# Reading nanobody mutations against a Pseudomonas DUF1652 protein

The target is a DUF1652 domain-containing protein from an unclassified Pseudomonas, and the sequence used may be just one domain of it.

Target sequence: MFLSALELRNIIESSFLPKRCQCTLSPDLSMTVKVYSDRETDHLDLFVTGIDAQRLNGCREIKELLVGLRSDLEHHVIEHPYSSKSKAH

Starting nanobody (VHH): QVQLQESGGGLVQAGGSLRLSCTVSGRTSSKSELGWFRQAAGKGREFVAAMIEFLDLTYHTDSVKGRFTISKDSAKNTMYLQMNSLKPEDTAVYYCAHHSFSSPGPLSEDSMNWGQGTQVTVSS

Structure prediction before any mutation:
């Protein structure tokens, strides 16, 4: 039910291994996810902003986030603000 | 300390099946990830599949999706990788790995606990 900010970050970051992933949380509880290329550079494969961490309060919400982020990565949607209904193309 | 022991590797013909086991011992928590990685000769270690038990959540790399299934027997504290429709390209040393979500540092290959590996060889 309740995850610490550290635990939530680790869950999100682990889902993209071996790619390097940086998940950060701002003071207003807006979360940003960066997924870097495997090519040893600081190129981003994914940069999603505006994730409302307060709404990530259950397994379903966390699963939906992860599925959406992985879909965005797969479809090469590199940079966008987050939408919980992101029918990602 | 978490200790991981892989078993079940071997030689199998293409199209065959193997089931790998990873027995986990030592101090663990439910807020952790268990996974399978593999390393072919001369290549880097690549992700195969992982699970986060308390979320009932699994991931597979695309090349094994539909062929490999990750599962766990909690009573035996053993994770499995069922490998079906094996191809010569699946030949590698397979490692199980563990990571706690309570760890304060960034996640990387170096922050994970690794088993010693089990060889899988798929002949044509």

The site spans two helical stretches of the target, Leu6 to Ser15 and Cys59 to Glu74, plus loop residues Met1 to Leu3 and Phe16 to Pro18. Numbering is sequential along each chain and follows no antibody scheme.

All structures and binding outcomes here are computed, not measured. Each trial mutates the baseline, the best design so far, and is compared with it.

## Trial 1: leucine 57 to lysine, serine 102 to proline

Q: How does the binder fare with these mutations in CDR2 and CDR3?

A: It ranks worse, and the baseline stays. Binder Leu57 normally rests against target Lys63, while Ser102 hydrogen-bonds to target Glu7. The variant has no reliable pose to inspect. Lysine may bring like charges together, and proline removes a hydroxyl and constrains the backbone, but either could be responsible.

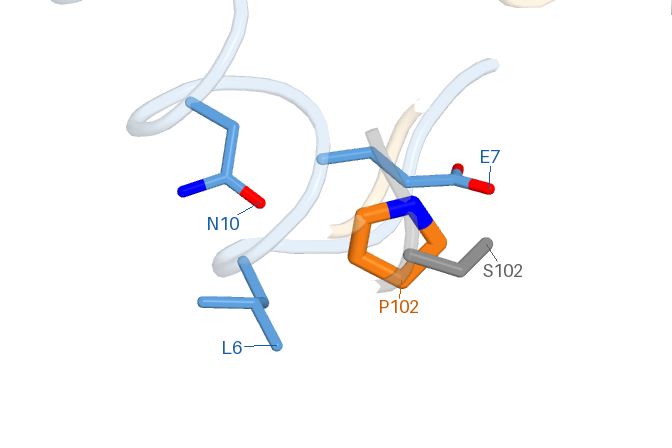
Serine 102 to proline near target Leu6, Glu7 and Asn10, with the old side chain gray, the new one orange and target residues blue. Only one of the repeated predictions is pictured each time, with dashes for its possible hydrogen bonds; only those that persist from model to model count as bonds in the text.

## Trial 2: lysine 31 to asparagine, leucine 107 to serine

Q: What follows from shorter, polar side chains in CDR1 and CDR3?

A: A large predicted loss, so neither is kept. In the baseline, binder Lys31 forms a salt bridge with target Glu7, and Leu107 lies against target Asn10, Glu13 and Ser14. The variant cannot be placed with confidence. Losing the charge, the nonpolar surface or both could explain this.

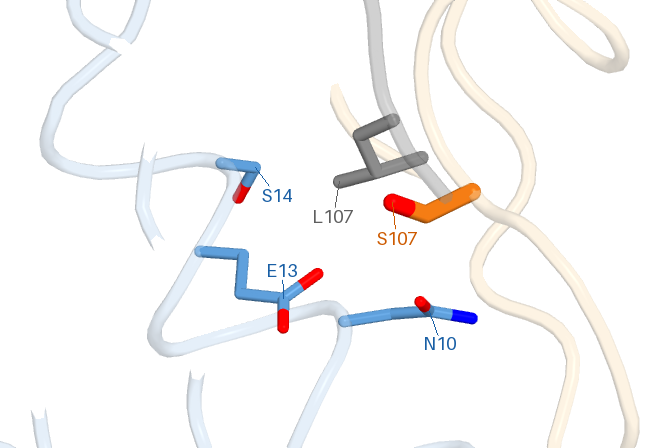
Leucine 107 to serine by target Asn10, Glu13 and Ser14, with the variant laid onto the earlier pose.

## Trial 3: leucine 107 to proline

Q: What does proline do at this CDR3 position?

A: It is predicted to be helpful and enters the baseline. Pro107 covers the same target residues as leucine: Asn10, Glu13 and Ser14. Binder His99 also gains a hydrogen bond to Asn10. The ring may steady the loop while preserving nonpolar contact.

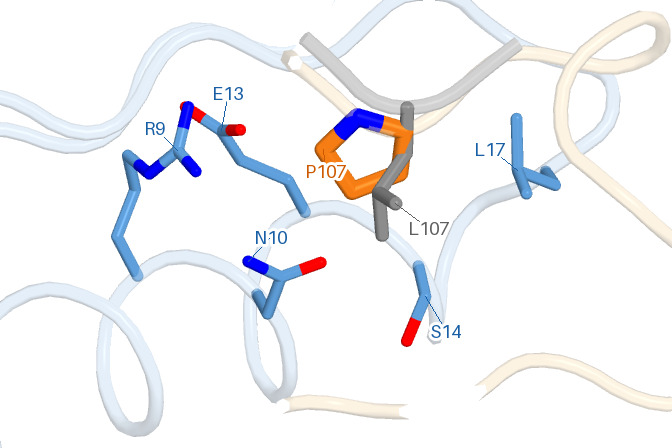
Leucine 107 to proline beside target Asn10, Glu13, Ser14 and Leu17.

## Trial 4: serine 103 to asparagine

Q: How does an amide compare with a hydroxyl here in CDR3?

A: The two rank about level, and serine stays. Both make a backbone hydrogen bond with target Asn10, which probably depends little on the binder's side chain.

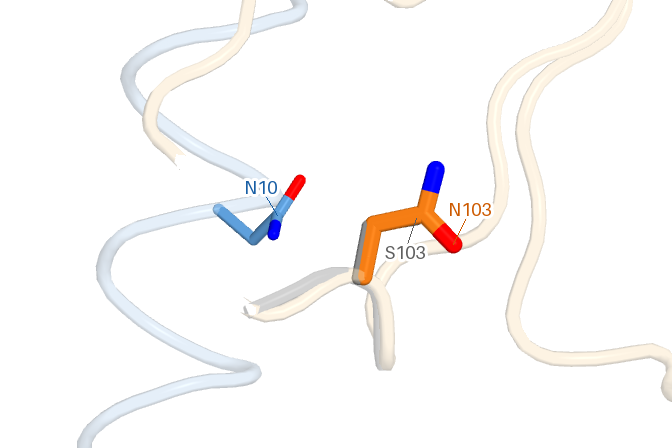
Serine 103 to asparagine next to target Asn10.

## Trial 5: phenylalanine 101 to lysine

Q: What happens when this CDR3 ring becomes a charged chain?

A: The design ranks far lower and is dropped. Binder Phe101 nestles against target Glu7, Asn10 and Ile11, with a backbone hydrogen bond to Asn10. The lysine variant yields no dependable pose. This baseline may rely on the ring's broad packing surface, though the contacts cannot confirm that.

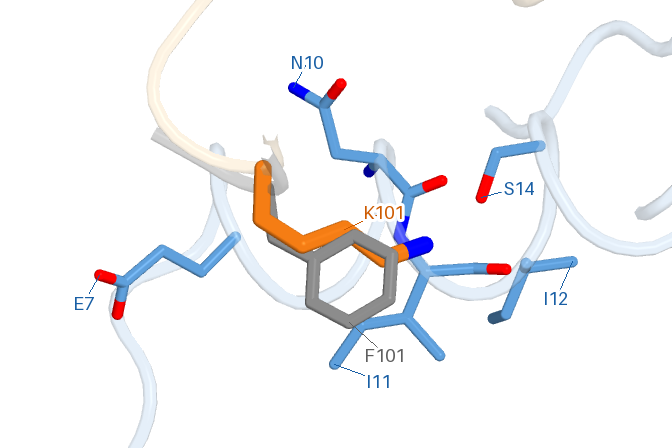
Phenylalanine 101 to lysine near target Glu7, Asn10 and Ile11, with the variant laid onto the earlier pose.

## Trial 6: glutamate 33 to arginine

Q: What is the effect of reversing this CDR1 charge?

A: It is predicted to be harmless but brings no gain, so the baseline holds. Binder Glu33 hydrogen-bonds to target Ser14, and arginine bonds to that residue's backbone instead. The sign of the charge appears unimportant beside this neutral partner.

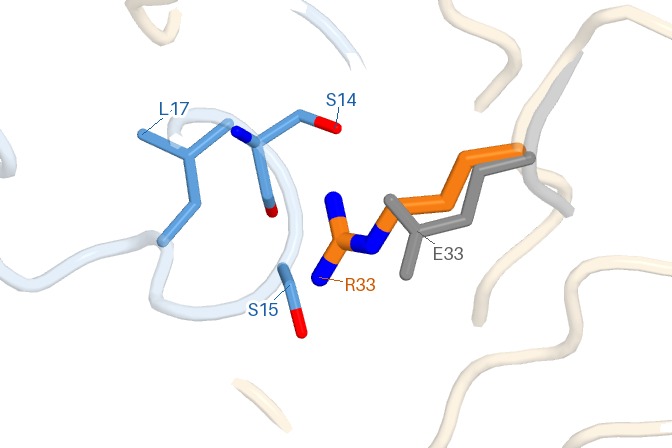
Glutamate 33 to arginine facing target Ser14, Ser15 and Leu17.

## Trial 7: leucine 55 to tyrosine, glycine 105 to arginine

Q: How do larger side chains fare at these CDR2 and CDR3 positions?

A: The pair is computed to be strongly unfavorable and is discarded. Binder Leu55 sits against target Cys59 and Ile62. Tyrosine keeps Cys59 but trades Ile62 for Phe2 and Leu3. Meanwhile, binder Lys31 and Phe54 lose their packing on target Leu3, and Phe54 also leaves Ile11.

Binder position 105 only grazes target Asn10, before and after. Tyrosine crowding its neighbors is thus a plausible cause, although arginine could also disturb a loop that needs glycine's flexibility.

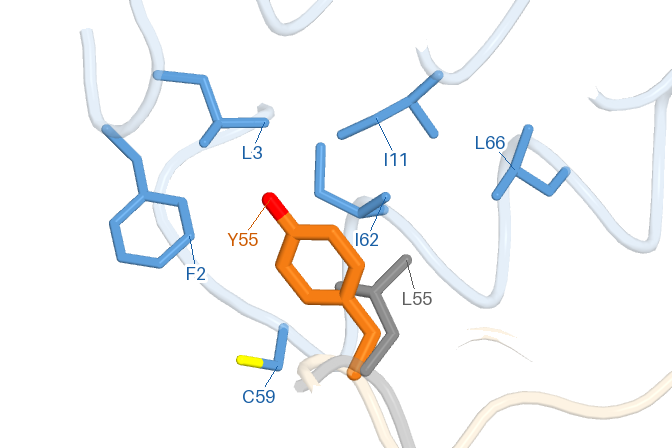
Leucine 55 to tyrosine among target Phe2, Leu3, Cys59 and Ile62.

## Trial 8: histidine 99 to tyrosine

Q: What comes of exchanging one polar ring for another in CDR3?

A: A predicted gain, and Tyr99 joins the baseline. Like histidine, it hydrogen-bonds to target Asn10 and contacts Ser14, but it also packs against Asn10. Binder Phe54 now reaches target Met1. The larger ring probably fills the space better without sacrificing the polar bond.

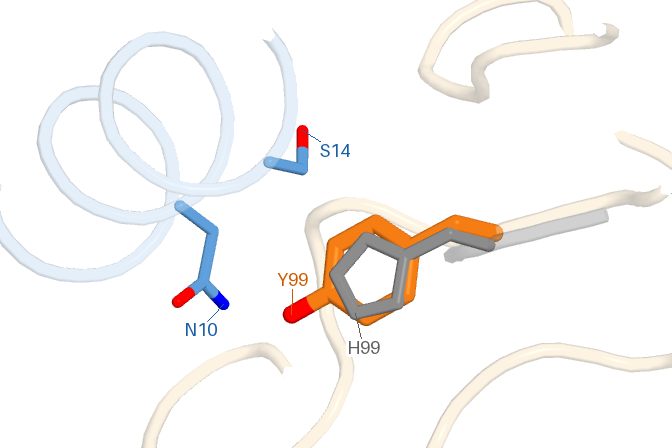
Histidine 99 to tyrosine beside target Asn10 and Ser14.

## Trial 9: glutamate 33 to leucine, leucine 57 to tyrosine

Q: Where does the design rank with these CDR1 and CDR2 mutations?

A: It ranks higher, and both are carried forward. Binder Leu33 replaces the hydrogen bond to target Ser14 with packing. Binder position 57, previously against target Lys63 and Leu66, now lies on Leu66 and Val67 and hydrogen-bonds to Arg70.

Elsewhere, the binder's framework residue Phe47 meets target Leu17 and Pro18, and binder Tyr59 bonds to the Ser14 backbone. Binder Asp62 moves away from the like-charged target Glu74, while Lys31 loses its packing on Glu7. The interface seems to resettle, and this trial alone cannot assign the credit.

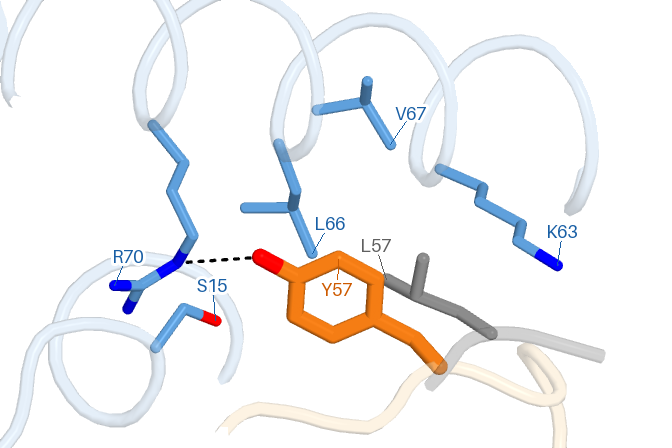
Leucine 57 to tyrosine near target Lys63, Leu66, Val67 and Arg70.

## Trial 10: serine 100 to aspartate, serine 103 to asparagine

Q: What results from replacing these CDR3 serines together?

A: The rank is essentially unchanged, and neither mutation is adopted. Binder position 100 has no consistent target contact as either residue, so the new charge probably has little to act on. Asn103 retains the backbone hydrogen bond with target Asn10, while binder Pro107 loses contact with target Leu17.

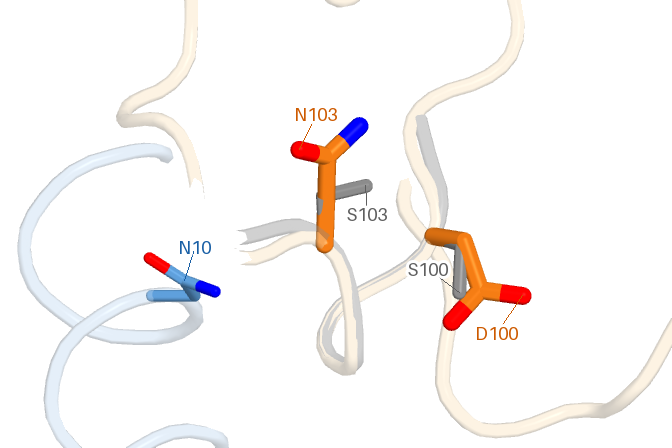
Serine 100 to aspartate and serine 103 to asparagine, shown with target Asn10.

## Trial 11: serine 103 to asparagine

Q: What does this mutation do alone on the current baseline?

A: It is computed to be neutral, so serine remains. The backbone bond with target Asn10 persists, and binder Pro107 again leaves target Leu17. That small shift therefore does not require Asp100.

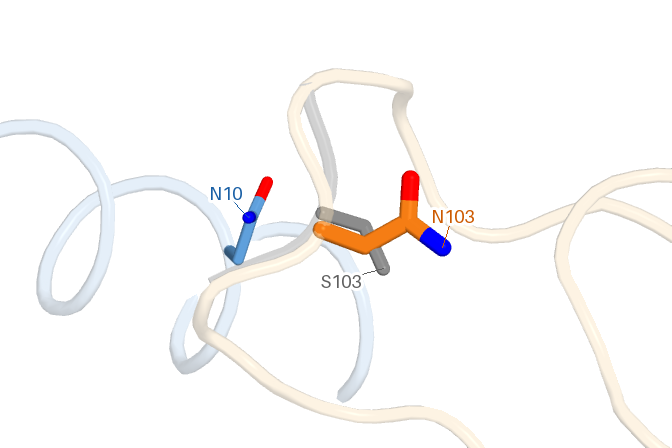
Serine 103 to asparagine alongside target Asn10.

## Trial 12: tyrosine 57 to leucine

Q: What happens when this CDR2 position returns to its starting residue?

A: The design ranks about the same, and the baseline keeps tyrosine. Leucine still touches target Leu66 but gives up Val67 and the hydrogen bond to Arg70. Binder Tyr59 also loses its bond to the backbone of target Leu17.

These contacts seem dispensable, which points to Leu33 as the likelier source of the predicted gain in trial 9. Since glutamate and arginine rank alike at 33, an uncharged side chain may be easier to bury there.

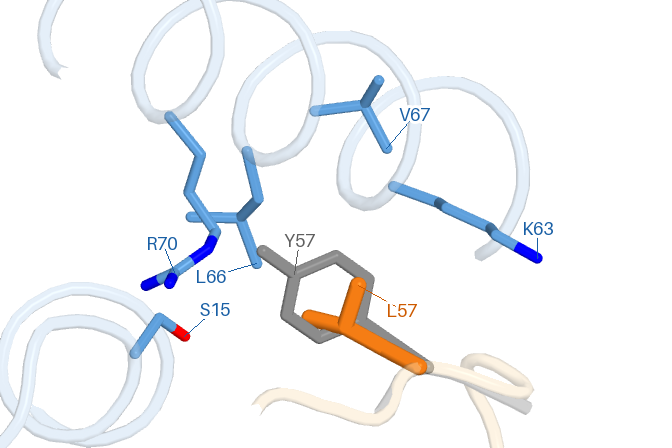
Tyrosine 57 to leucine near target Leu66, Val67 and Arg70.

## Trial 13: proline 104 to tyrosine

Q: How does an aromatic side chain fare here in CDR3?

A: Neither gain nor loss is predicted, and proline stays. Binder Pro104 just brushes target Leu6, whereas tyrosine packs against it. The added contact may be too peripheral to matter.

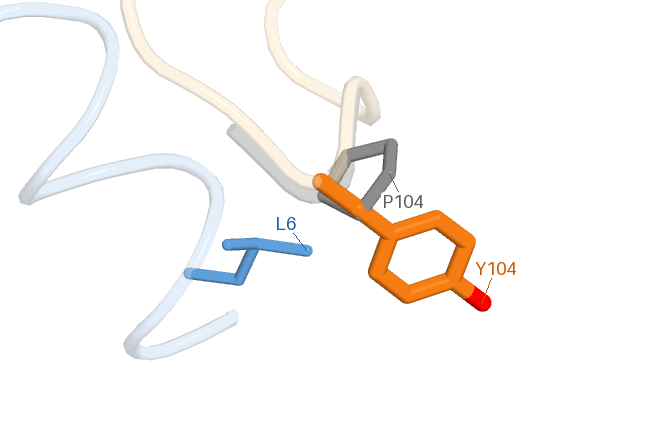
Proline 104 to tyrosine beside target Leu6.

## Trial 14: aspartate 56 to glutamate

Q: What does lengthening this CDR2 acid do?

A: The rank hardly moves, and aspartate is retained. Either residue makes a backbone hydrogen bond with target Lys63, so the extra side-chain length apparently adds nothing.

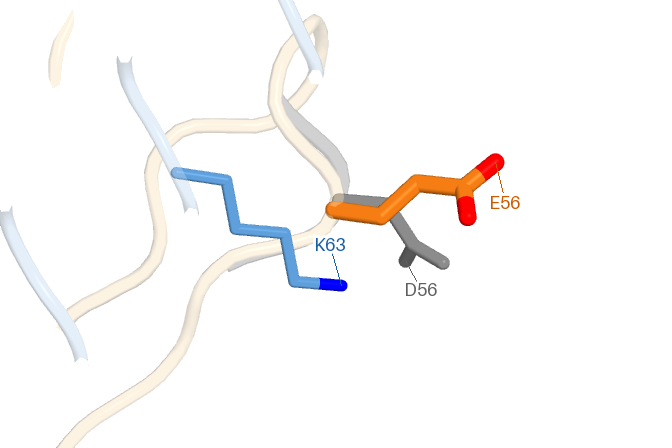
Aspartate 56 to glutamate next to target Lys63.

## Trial 15: tyrosine 59 to phenylalanine

Q: What follows from removing this CDR2 hydroxyl?

A: The mutation is predicted to be harmless, without displacing the baseline. Binder Tyr59 hydrogen-bonds to the backbone of target Ser14 and Leu17 and rests against Ser15, Phe16, Leu17 and Arg70. Phenylalanine keeps only the packing on Ser15 and Arg70, while binder Phe54 picks up target Phe2. The lost bonds may be worth little more than the bonds to water they replace.

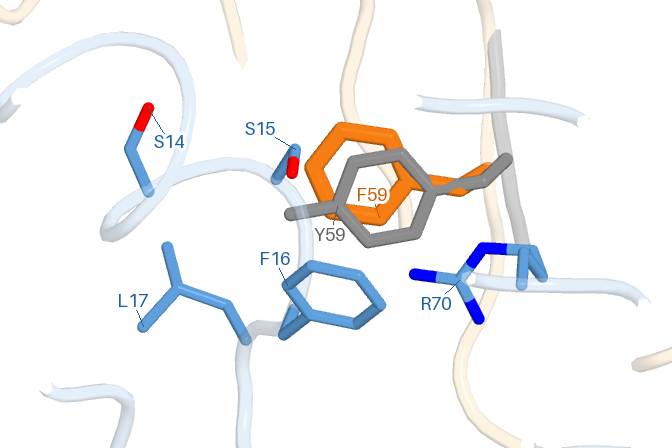
Tyrosine 59 to phenylalanine among target Ser14, Ser15, Phe16, Leu17 and Arg70.

## Trial 16: phenylalanine 101 to arginine

Q: How does arginine fare at this CDR3 position?

A: It ranks about level with the baseline, which keeps phenylalanine. Arg101 lies against target Leu6 and Asn10, giving up Glu7, Ile11 and the backbone bond to Asn10. Binder Lys31 loses its bond to the target's Phe2 backbone but reaches Ile11. Binder Leu33 and Phe37 meet target Leu17 and Pro18, respectively, while binder Phe47 leaves Leu17 and Tyr59 loses its bond to Ser14.

This rearrangement may compensate for the missing ring. Positive charge alone cannot explain lysine's large predicted loss in trial 5, since both the side chain and the baseline differ.

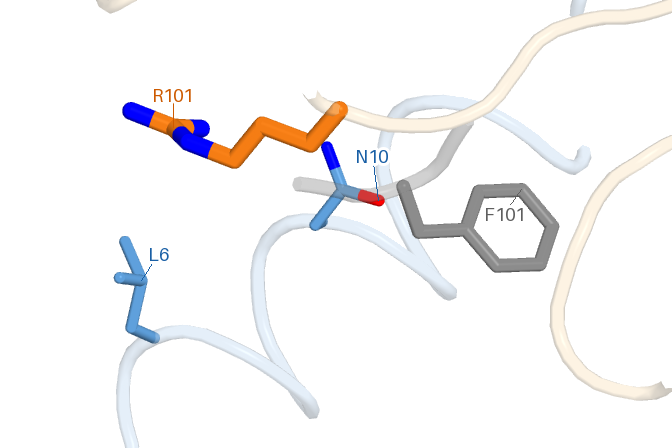
Phenylalanine 101 to arginine near target Leu6 and Asn10, with the old binder laid onto the new pose.

## The best design

The design from trial 9 is the overall best, ranking far better than the start with a confidently predicted interface. It carries glutamate 33 to leucine, leucine 57 to tyrosine, histidine 99 to tyrosine and leucine 107 to proline.

Final sequence: QVQLQESGGGLVQAGGSLRLSCTVSGRTSSKSLLGWFRQAAGKGREFVAAMIEFLDYTYHTDSVKGRFTISKDSAKNTMYLQMNSLKPEDTAVYYCAHYSFSSPGPPSEDSMNWGQGTQVTVSS

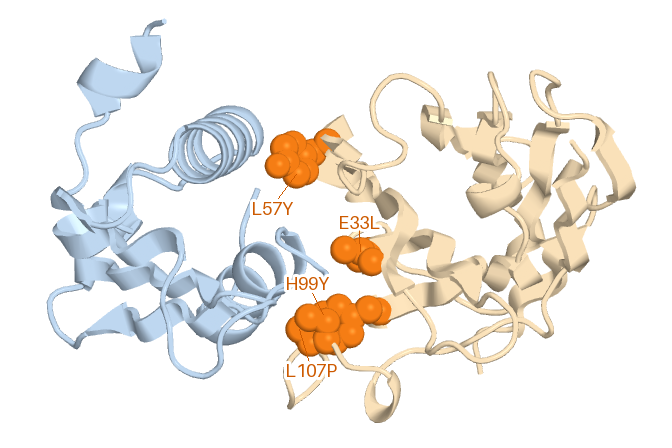
The whole final complex, with the target pale blue, the binder pale orange and side chains that differ from the start as orange spheres.

## What this target wants from a binder

The predictions favor close, uncharged packing along the target helix bearing Asn10 and Ser14. That means a hydrogen-bonding ring at binder position 99, proline at 107 and probably leucine at 33. Phe101 completes this patch, though arginine is tolerated in the best design.

Around it, the modelled interface uses nonpolar binder residues: Phe54 and Leu55 cover the target's Leu3, Cys59 and Ile62, and Phe47 covers Leu17 and Pro18. Binder Lys31 and Lys65 form salt bridges with target Glu7 and Glu74, though neither is tested alone. Position 57 accepts leucine or tyrosine, and 59 takes tyrosine or phenylalanine. The mutations tried at 56, 100, 103 and 104 make little predicted difference.

The predictions argue against lysine at 101 and against three pairs whose members are not separated: Lys57 with Pro102, Asn31 with Ser107, and Tyr55 with Arg105.